# Substitutions in a minibinder against a polymer-forming cytoskeletal protein

The target is a polymer-forming cytoskeletal protein from Gammaproteobacteria: MLGSKKSAFNVSGGTTLISTDAVIVGDIHFSGNLDIEGLVQGNIVAQPGKDALVRVVGKGRVEGEIHAPGVIINGTVQGDVHSSKHLELAPKGRVQGNVFYALVEMAAGSEVNGSLTHIVVADPATQKMPDPGAEVVEAGKKAKPAAAFPADRPAKDQPAKVD

The starting binder has 86 residues: SFSDSRPYKGSEDARIRVIPEDGRLRLALSAILEDFNGVVEPYTLYVDLEPDPQERPQEVPIAGFLFRLIVKSPDTVGNVRIRELQ

Computed backbone of the complex, before any changes:
């Protein structure tokens, strides 16, 4: 049900894979796409001024900080996450630490044990998502079980663009 | 159109975004809904969050999901967990 989706954040460039069979001790500086299925004990840092997307997938685990414009987590991160453009937590995603994000999407099943803090990267207006037909409710005052499943539909929502 | 009045069979591809807007922190639930005729369409529901000075966990049941989180300030939530309501 949840988690069956295509990523809205894509980065051109090559792909680096840290396979399940790998353990990296030390920092990784990268651009393009980085897929982590193994263990990284160190920081993952996107090169300044370059597009970058890191994906922690499968049984992937990072023990250290992540600093990148795009981050997808469907594995484990023990440390802080700084995502300047797009952060996605997939159903198996677990973060033990503080998350700093410009745009975040979380699937059911995901967890953040720590703070999830919005940062202003450029202009707050770039975070807006116009959404005709969207329904707005206040937390803690409504959301009756009968309204748990919407009976009708608005237009499909699109991820907000950053920058 | 107001969508809460039409029945839906199920949903898929649900995503939750945490969006600060107008001095409020807002959850945006986006999903693909399927009606009983098999028509699939996107849906977005916003839930406004208000900080709790005592930082008590809030549980927000909406659209077949349960969000459990602490709302600390207009730009910060903590200990976010999302699960499907059975």
């Amino acid at each position: 049900m949840l988690g069956s989706k295509k990523s809205a954040f894509n980065v051109s460039g090559g792909t680096t894979l840290i396979s399940t069979d790998a353990v990296i001790v030390g920092d990784i500086h990268f651009s393009g796409n980085l897929d982590i299925e193994g263990l990284v004990q160190g920081n993952i840092v996107a090169q300044p001024g370059k597009d970058a997307l890191v994906r922690v997938v499968g049984k992937g685990r990072v023990e250290g900080e992540i600093h990148a414009p795009g981050v997808i987590i469907n594995g484990t991160v023990q440390g802080d996450v700084h995502s300047s453009k797009h952060l996605e937590l997939a159903p198996k995603g677990r973060v033990q630490g503080n998350v700093f994000y410009a745009l975040v999407e979380m699937a059911a099943g995901s967890e953040v044990n720590g703070s999830l803090t919005h940062i202003v990267v450029a202009d707050p207006a770039t975070q807006k998502m116009p959404d005709p037909g969207a329904e707005v409710v206040e937390a803690g005052k409504k959301a009756k079980p009968a309204a748990a499943f919407p009976a009708d539909r608005p237009a499909k929502d699109q991820p907000a663009k950053v920058d | 159109s107001f969508s809460d009045s039409r029945p839906y069979k199920g949903s898929e591809d649900a995503r939750i975004r945490v969006i600060p807007e107008d001095g409020r922190l807002r959850l945006a639930l986006s999903a693909i809904l399927e009606d009983f005729n098999g028509v699939v369409e996107p849906y977005t529901l916003y839930v406004d969050l208000e900080p709790d000075p005592q930082e008590r966990p809030q549980e927000v049941p909406i659209a077949g999901f349960l969000f459990r989180l602490i709302v600390k300030s207009p730009d910060t939530v903590g200990n976010v967990r999302i699960r499907e309501l059975q």

All structures and outcomes here are computed, so each change in binding is a prediction and not a measurement.

The site centres on the target's strands from Tyr101 to His118, with a second stretch around Glu135 to Ala139. Binder residues 75 to 82 run along the first stretch, joined to it by backbone hydrogen bonds, and binder Ile16 adds another at target Met106. Target Met106, Ala108 and Leu116 offer nonpolar surface, while Glu105 and Glu111 offer negative charge. The binder's fourth strand meets the second stretch. Each variant is compared with the parent sequence, meaning the best design up to that point, and all substitutions are in the binder.

1. Pro42 to Ile with Gly64 to Met is predicted to be strongly deleterious. In the parent, Pro42 has no stable target contact and Gly64, in a loop, only grazes target Phe149. The variant cannot be placed reliably on the target, so there are no new contacts to read. Glycine allows loop shapes that other residues resist, and losing it may strain the binder, but either substitution could be responsible.

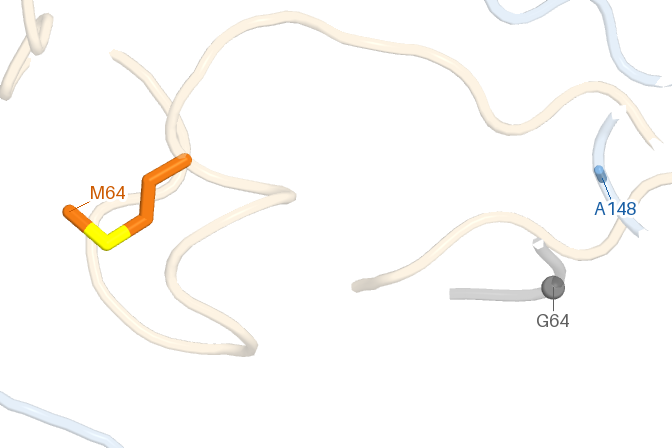
Gly64 to Met, overlaid on the parent's pose near target Ala148, with the old side chain gray, the new one orange and the target blue. Here and below, any dashes link polar atoms that lie close in one sampled model; the text counts only contacts that most of the models share.

2. Tyr43 to Arg scores far above the parent sequence and is carried forward. Neither side chain at this fourth-strand position holds a lasting contact with the target. The binder shifts, and its Lys72 loses a hydrogen bond to target Ser115, so the contacts do not explain the gain. A positive charge might suit acidic target residues such as Glu135 and Asp152, since charges attract without touching.

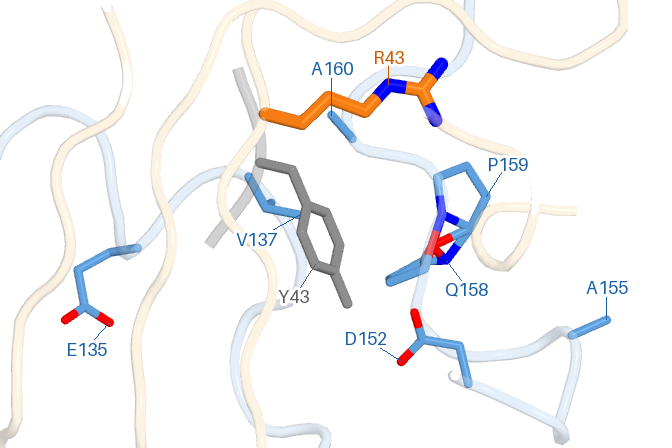
Tyr43 to Arg, with target residues including Glu135, Val137 and Asp152.

3. Ser5 to Tyr, Ile16 to Phe and Gly78 to Arg together come out ahead in the prediction, and all three join the parent sequence. Phe16, on the second strand, keeps the backbone hydrogen bond to target Met106 and adds packing against Met106 and Ala107. Arg78 lies against target Gly114 and Ser115, which glycine only brushed, while position 5 stays out of contact. The larger side chains at 16 and 78 plausibly cover enough surface to outweigh the packing lost at binder Val18, Tyr46 and Thr76, though their shares cannot be separated.

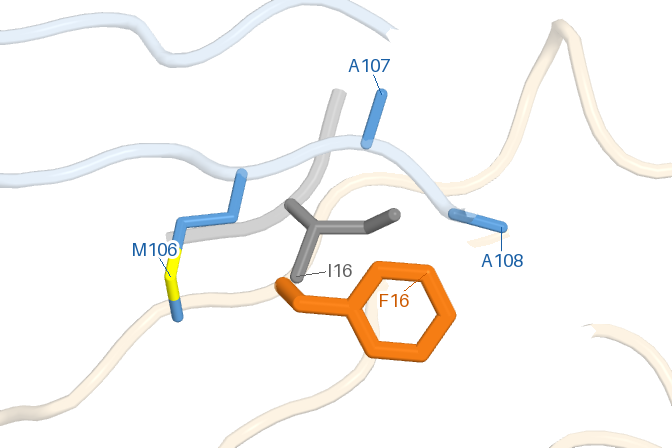
Ile16 to Phe beside target Met106, Ala107 and Ala108.

4. With Glu12 to Pro, Thr44 to Tyr and Ile82 to His, the modelled interaction gets much weaker. Ile82 rests against target Met106 and Ala108. Histidine keeps the Ala108 contact and hydrogen-bonds to the backbone of target Ala107 and Gly109, but leaves Met106. Polar bonds may be a poor trade for nonpolar packing here. Positions 12 and 44 make little or no contact, although their substitutions could also contribute.

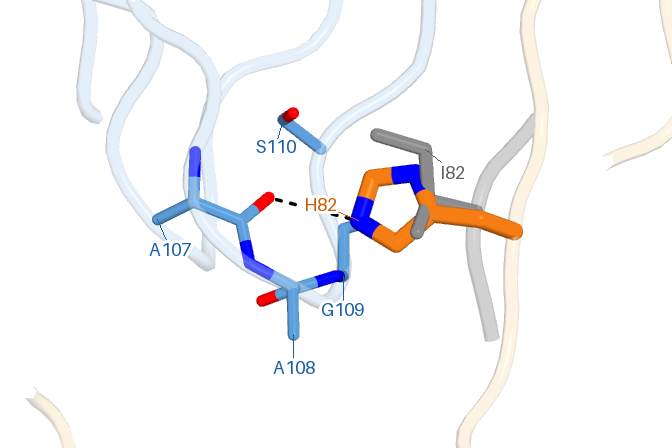
Ile82 to His, with target Ala107 through Ser110.

5. Glu12 to Asp with Ile19 to Val is predicted to be neutral, and the parent sequence stands. Each side chain loses one carbon and keeps its character. Asp12 gains a glancing contact with target Leu2, and Val19 gives up an equally faint one with target Tyr101, so little changes at the interface.

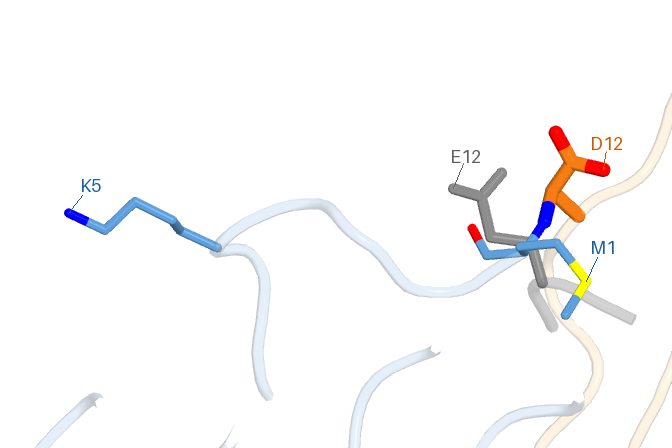
Glu12 to Asp, with target Met1 and Lys5.

6. Ser11 to Thr, Phe16 to Asp and Asp75 to Pro score far below the parent sequence. No dependable pose emerges, but the parent's contacts suggest two causes. Aspartate puts a charge where Phe16 covered target Met106 and Ala107. Proline, which has no amide hydrogen and restricts the backbone, may upset the pairing of position 75 with target His118. Ser11 had only a marginal contact, with target Ala108.

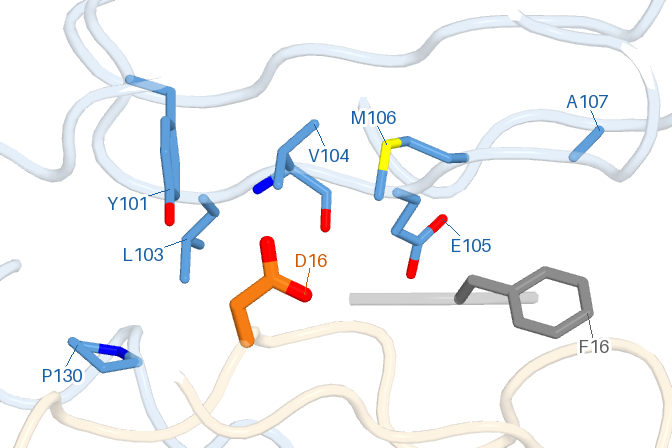
Phe16 to Asp, overlaid on the parent's pose, with target residues including Glu105, Met106 and Ala107.

7. Asp4 to Arg with Asp75 to Ser comes out level in the prediction and is not kept. Loop position 4 is out of contact with either side chain. Ser75 makes the same backbone hydrogen bond to target His118 as aspartate did. A contact made through the backbone can often tolerate a new side chain, provided the backbone can still pair.

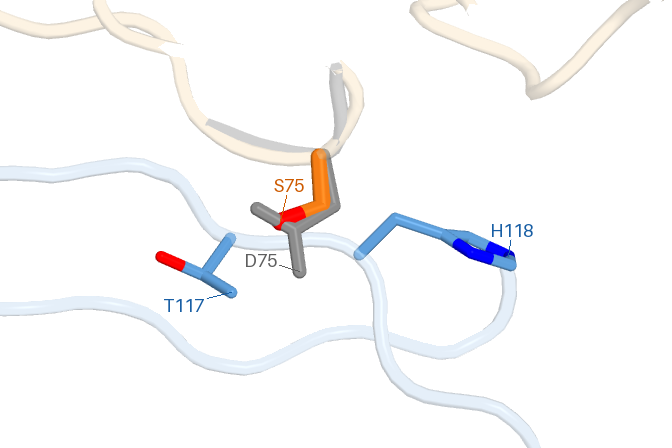
Asp75 to Ser beside target Thr117 and His118.

8. Pro20 to Glu, Arg78 to Lys and Val80 to Leu are together predicted to be highly deleterious. Lys78 still meets target Ser115 but no longer Gly114. Glu20 stays against target His118, and Leu80 retains both the packing with target Met106 and the backbone bond to Val112. So small a change in contacts does not account for the loss. Leucine may crowd its site, or the binder may miss the rigidity of Pro20.

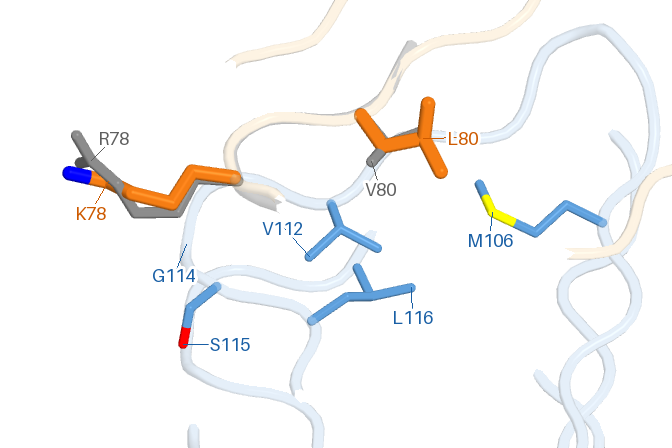
Val80 to Leu and Arg78 to Lys, with target Met106, Val112 and Gly114 through Leu116.

9. Arg17 to Leu, Thr44 to Val and Arg78 to Leu come out behind in the prediction. Leu17 still touches target Glu105 but offers it no opposite charge, and Leu78 keeps target Ser115 while losing Gly114. Val44 gains packing with target Pro130, Asp131 and Ala134 and a backbone bond to Glu135, and further contacts appear elsewhere. More contacts therefore need not mean a better design, and losing the two arginines may cost more than these additions return.

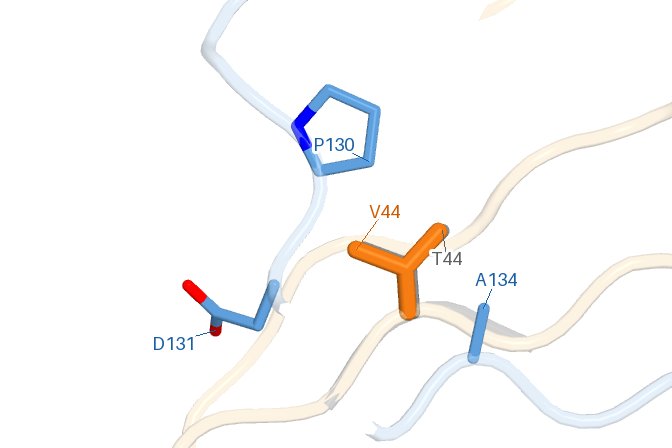
Thr44 to Val, with target Pro130, Asp131 and Ala134.

10. Phe36 to Glu leaves the modelled interaction about as strong as before and is not adopted. Neither residue at this loop position settles against the target, which probably explains why even a switch from aromatic to acidic matters so little.

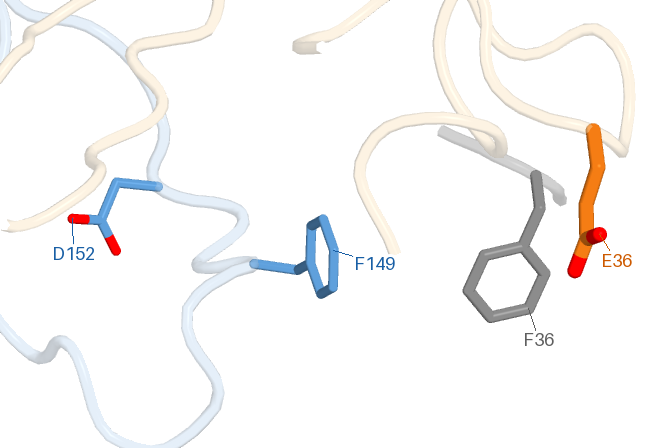
Phe36 to Glu, with target Phe149 and Asp152.

11. Val80 to Ala scores on a par with the parent sequence, which keeps its valine. Alanine still reaches target Met106 and preserves the backbone bond to Val112. As the pose adjusts, binder Ile82 gains a backbone bond to target Ser110, and binder Arg15 comes against the like-charged target Lys5. Valine's full bulk thus seems unnecessary here, though this does not show whether leucine was too large in variant 8.

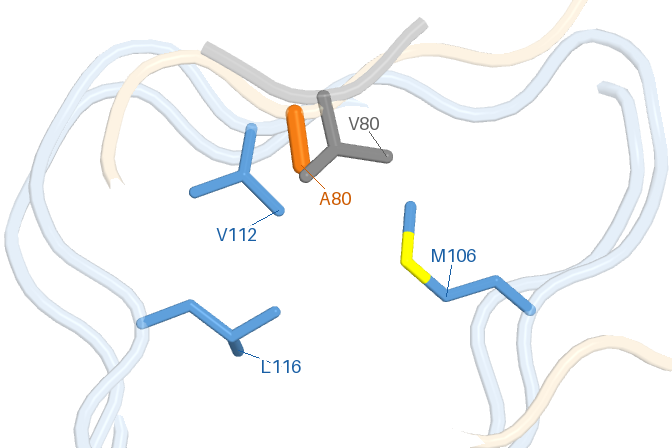
Val80 to Ala among target Met106, Val112 and Leu116.

12. Val18 to Leu with Glu41 to Ala is predicted to be beneficial, and both enter the parent sequence. Position 18 exchanges a backbone hydrogen bond to target Tyr101 for packing against Met106, while binder Val80 moves from target Met106 to Leu116. Binder Phe2 and Tyr46 gain contacts with target Val137. The longer leucine may fit the nonpolar patch better. Position 41 has no persistent contact, but removing its negative charge could also help.

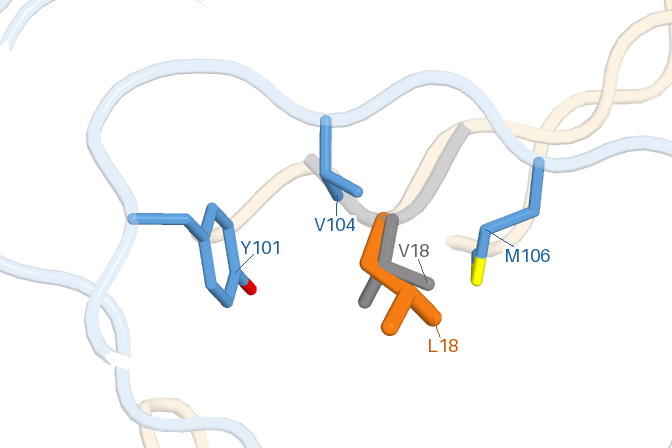
Val18 to Leu, with target Tyr101, Val104 and Met106.

13. Asp4 to Val is predicted to be neutral, so aspartate stays. Neither side chain engages the target. Together with the arginine of variant 7, this suggests that the position accepts acidic, basic and nonpolar residues alike.

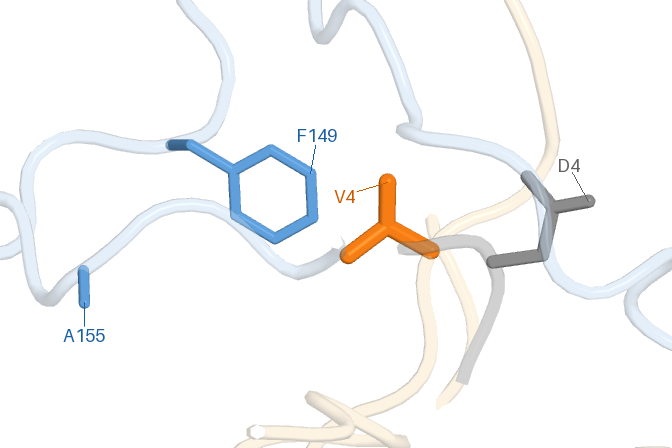
Asp4 to Val, with target Phe149 and Ala155.

14. Arg17 to His, Arg43 to Pro and Arg81 to Gln fall far behind in the prediction. Gln81 loses the salt bridge that arginine made with target Glu111. His17 remains against target Glu105 and adds a hydrogen bond to the backbone of Val104, but histidine is mostly uncharged. Pro43 may distort the fourth strand, which would fit binder Tyr46 losing its backbone bond to target Val137. Three positive charges go at once, so no single one can be blamed.

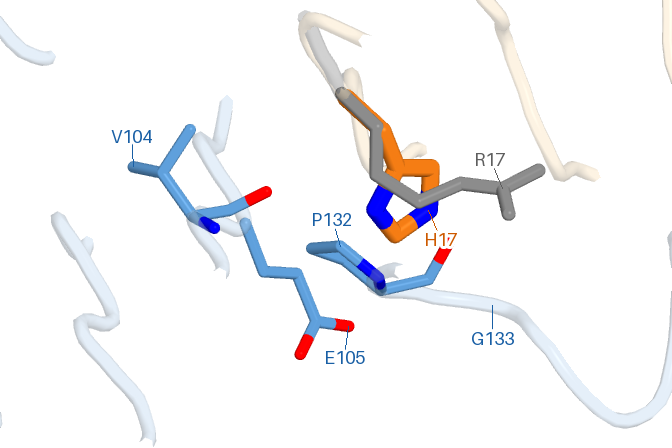
Arg17 to His, with target Val104, Glu105, Pro132 and Gly133.

15. After Tyr5 to Ala, Phe16 to Arg and Asp35 to Asn, the modelled interaction gets far weaker. The variant's position on the target is uncertain. In the parent, Tyr5 only skims target Glu135 and Asp35 is out of contact, whereas Phe16 lies against target Met106. As in variant 6, a charge on that nonpolar surface is a likely cause, although neither variant tests it alone.

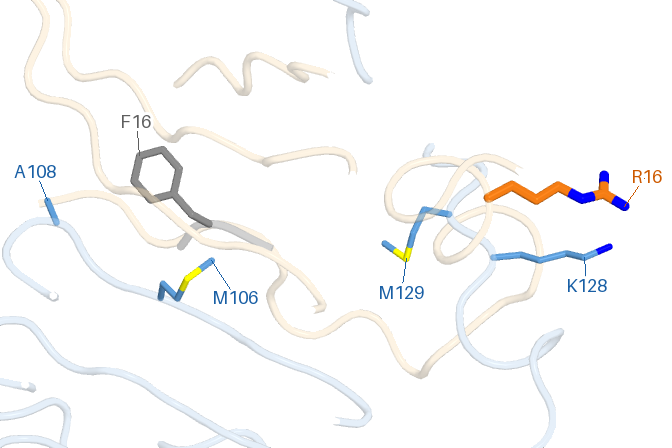
Phe16 to Arg, overlaid on the parent's pose, with target Met106, Ala108, Lys128 and Met129.

The best design overall is variant 12, which scores far above the start and has a confidently predicted interface. It carries Ser5 to Tyr, Ile16 to Phe, Val18 to Leu, Glu41 to Ala, Tyr43 to Arg and Gly78 to Arg.

Its sequence is: SFSDYRPYKGSEDARFRLIPEDGRLRLALSAILEDFNGVVAPRTLYVDLEPDPQERPQEVPIAGFLFRLIVKSPDTVRNVRIRELQ

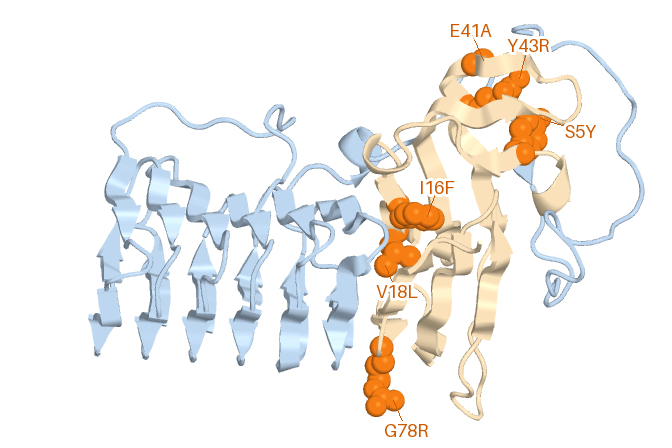
The final complex, with the target pale blue, the binder pale orange and the side chains that differ from the start as orange spheres.

The predictions favor a binder that pairs its backbone with the target's: position 16 with target Met106, positions 75 to 82 with His118 back to Gly109, and positions 44 and 46 with Glu135 and Val137. On that frame they favor nonpolar side chains around target Met106, supplied by binder Phe16, Leu18, Phe67 and Ile82, and a small one, valine or alanine, at position 80.

They also favor binder arginines at 15 and 17 beside target Glu105, at 81 beside Glu111, and at 78 over Gly114 and Ser115. Binder Arg43 is the only gain traced to a single substitution, though it has no stable contact. Binder positions 4 and 36 appear tolerant. The changes to avoid, each seen only alongside others, include a charge at 16, a polar residue at 82, proline at 43 or 75, replacement of Gly64 and loss of the interface arginines.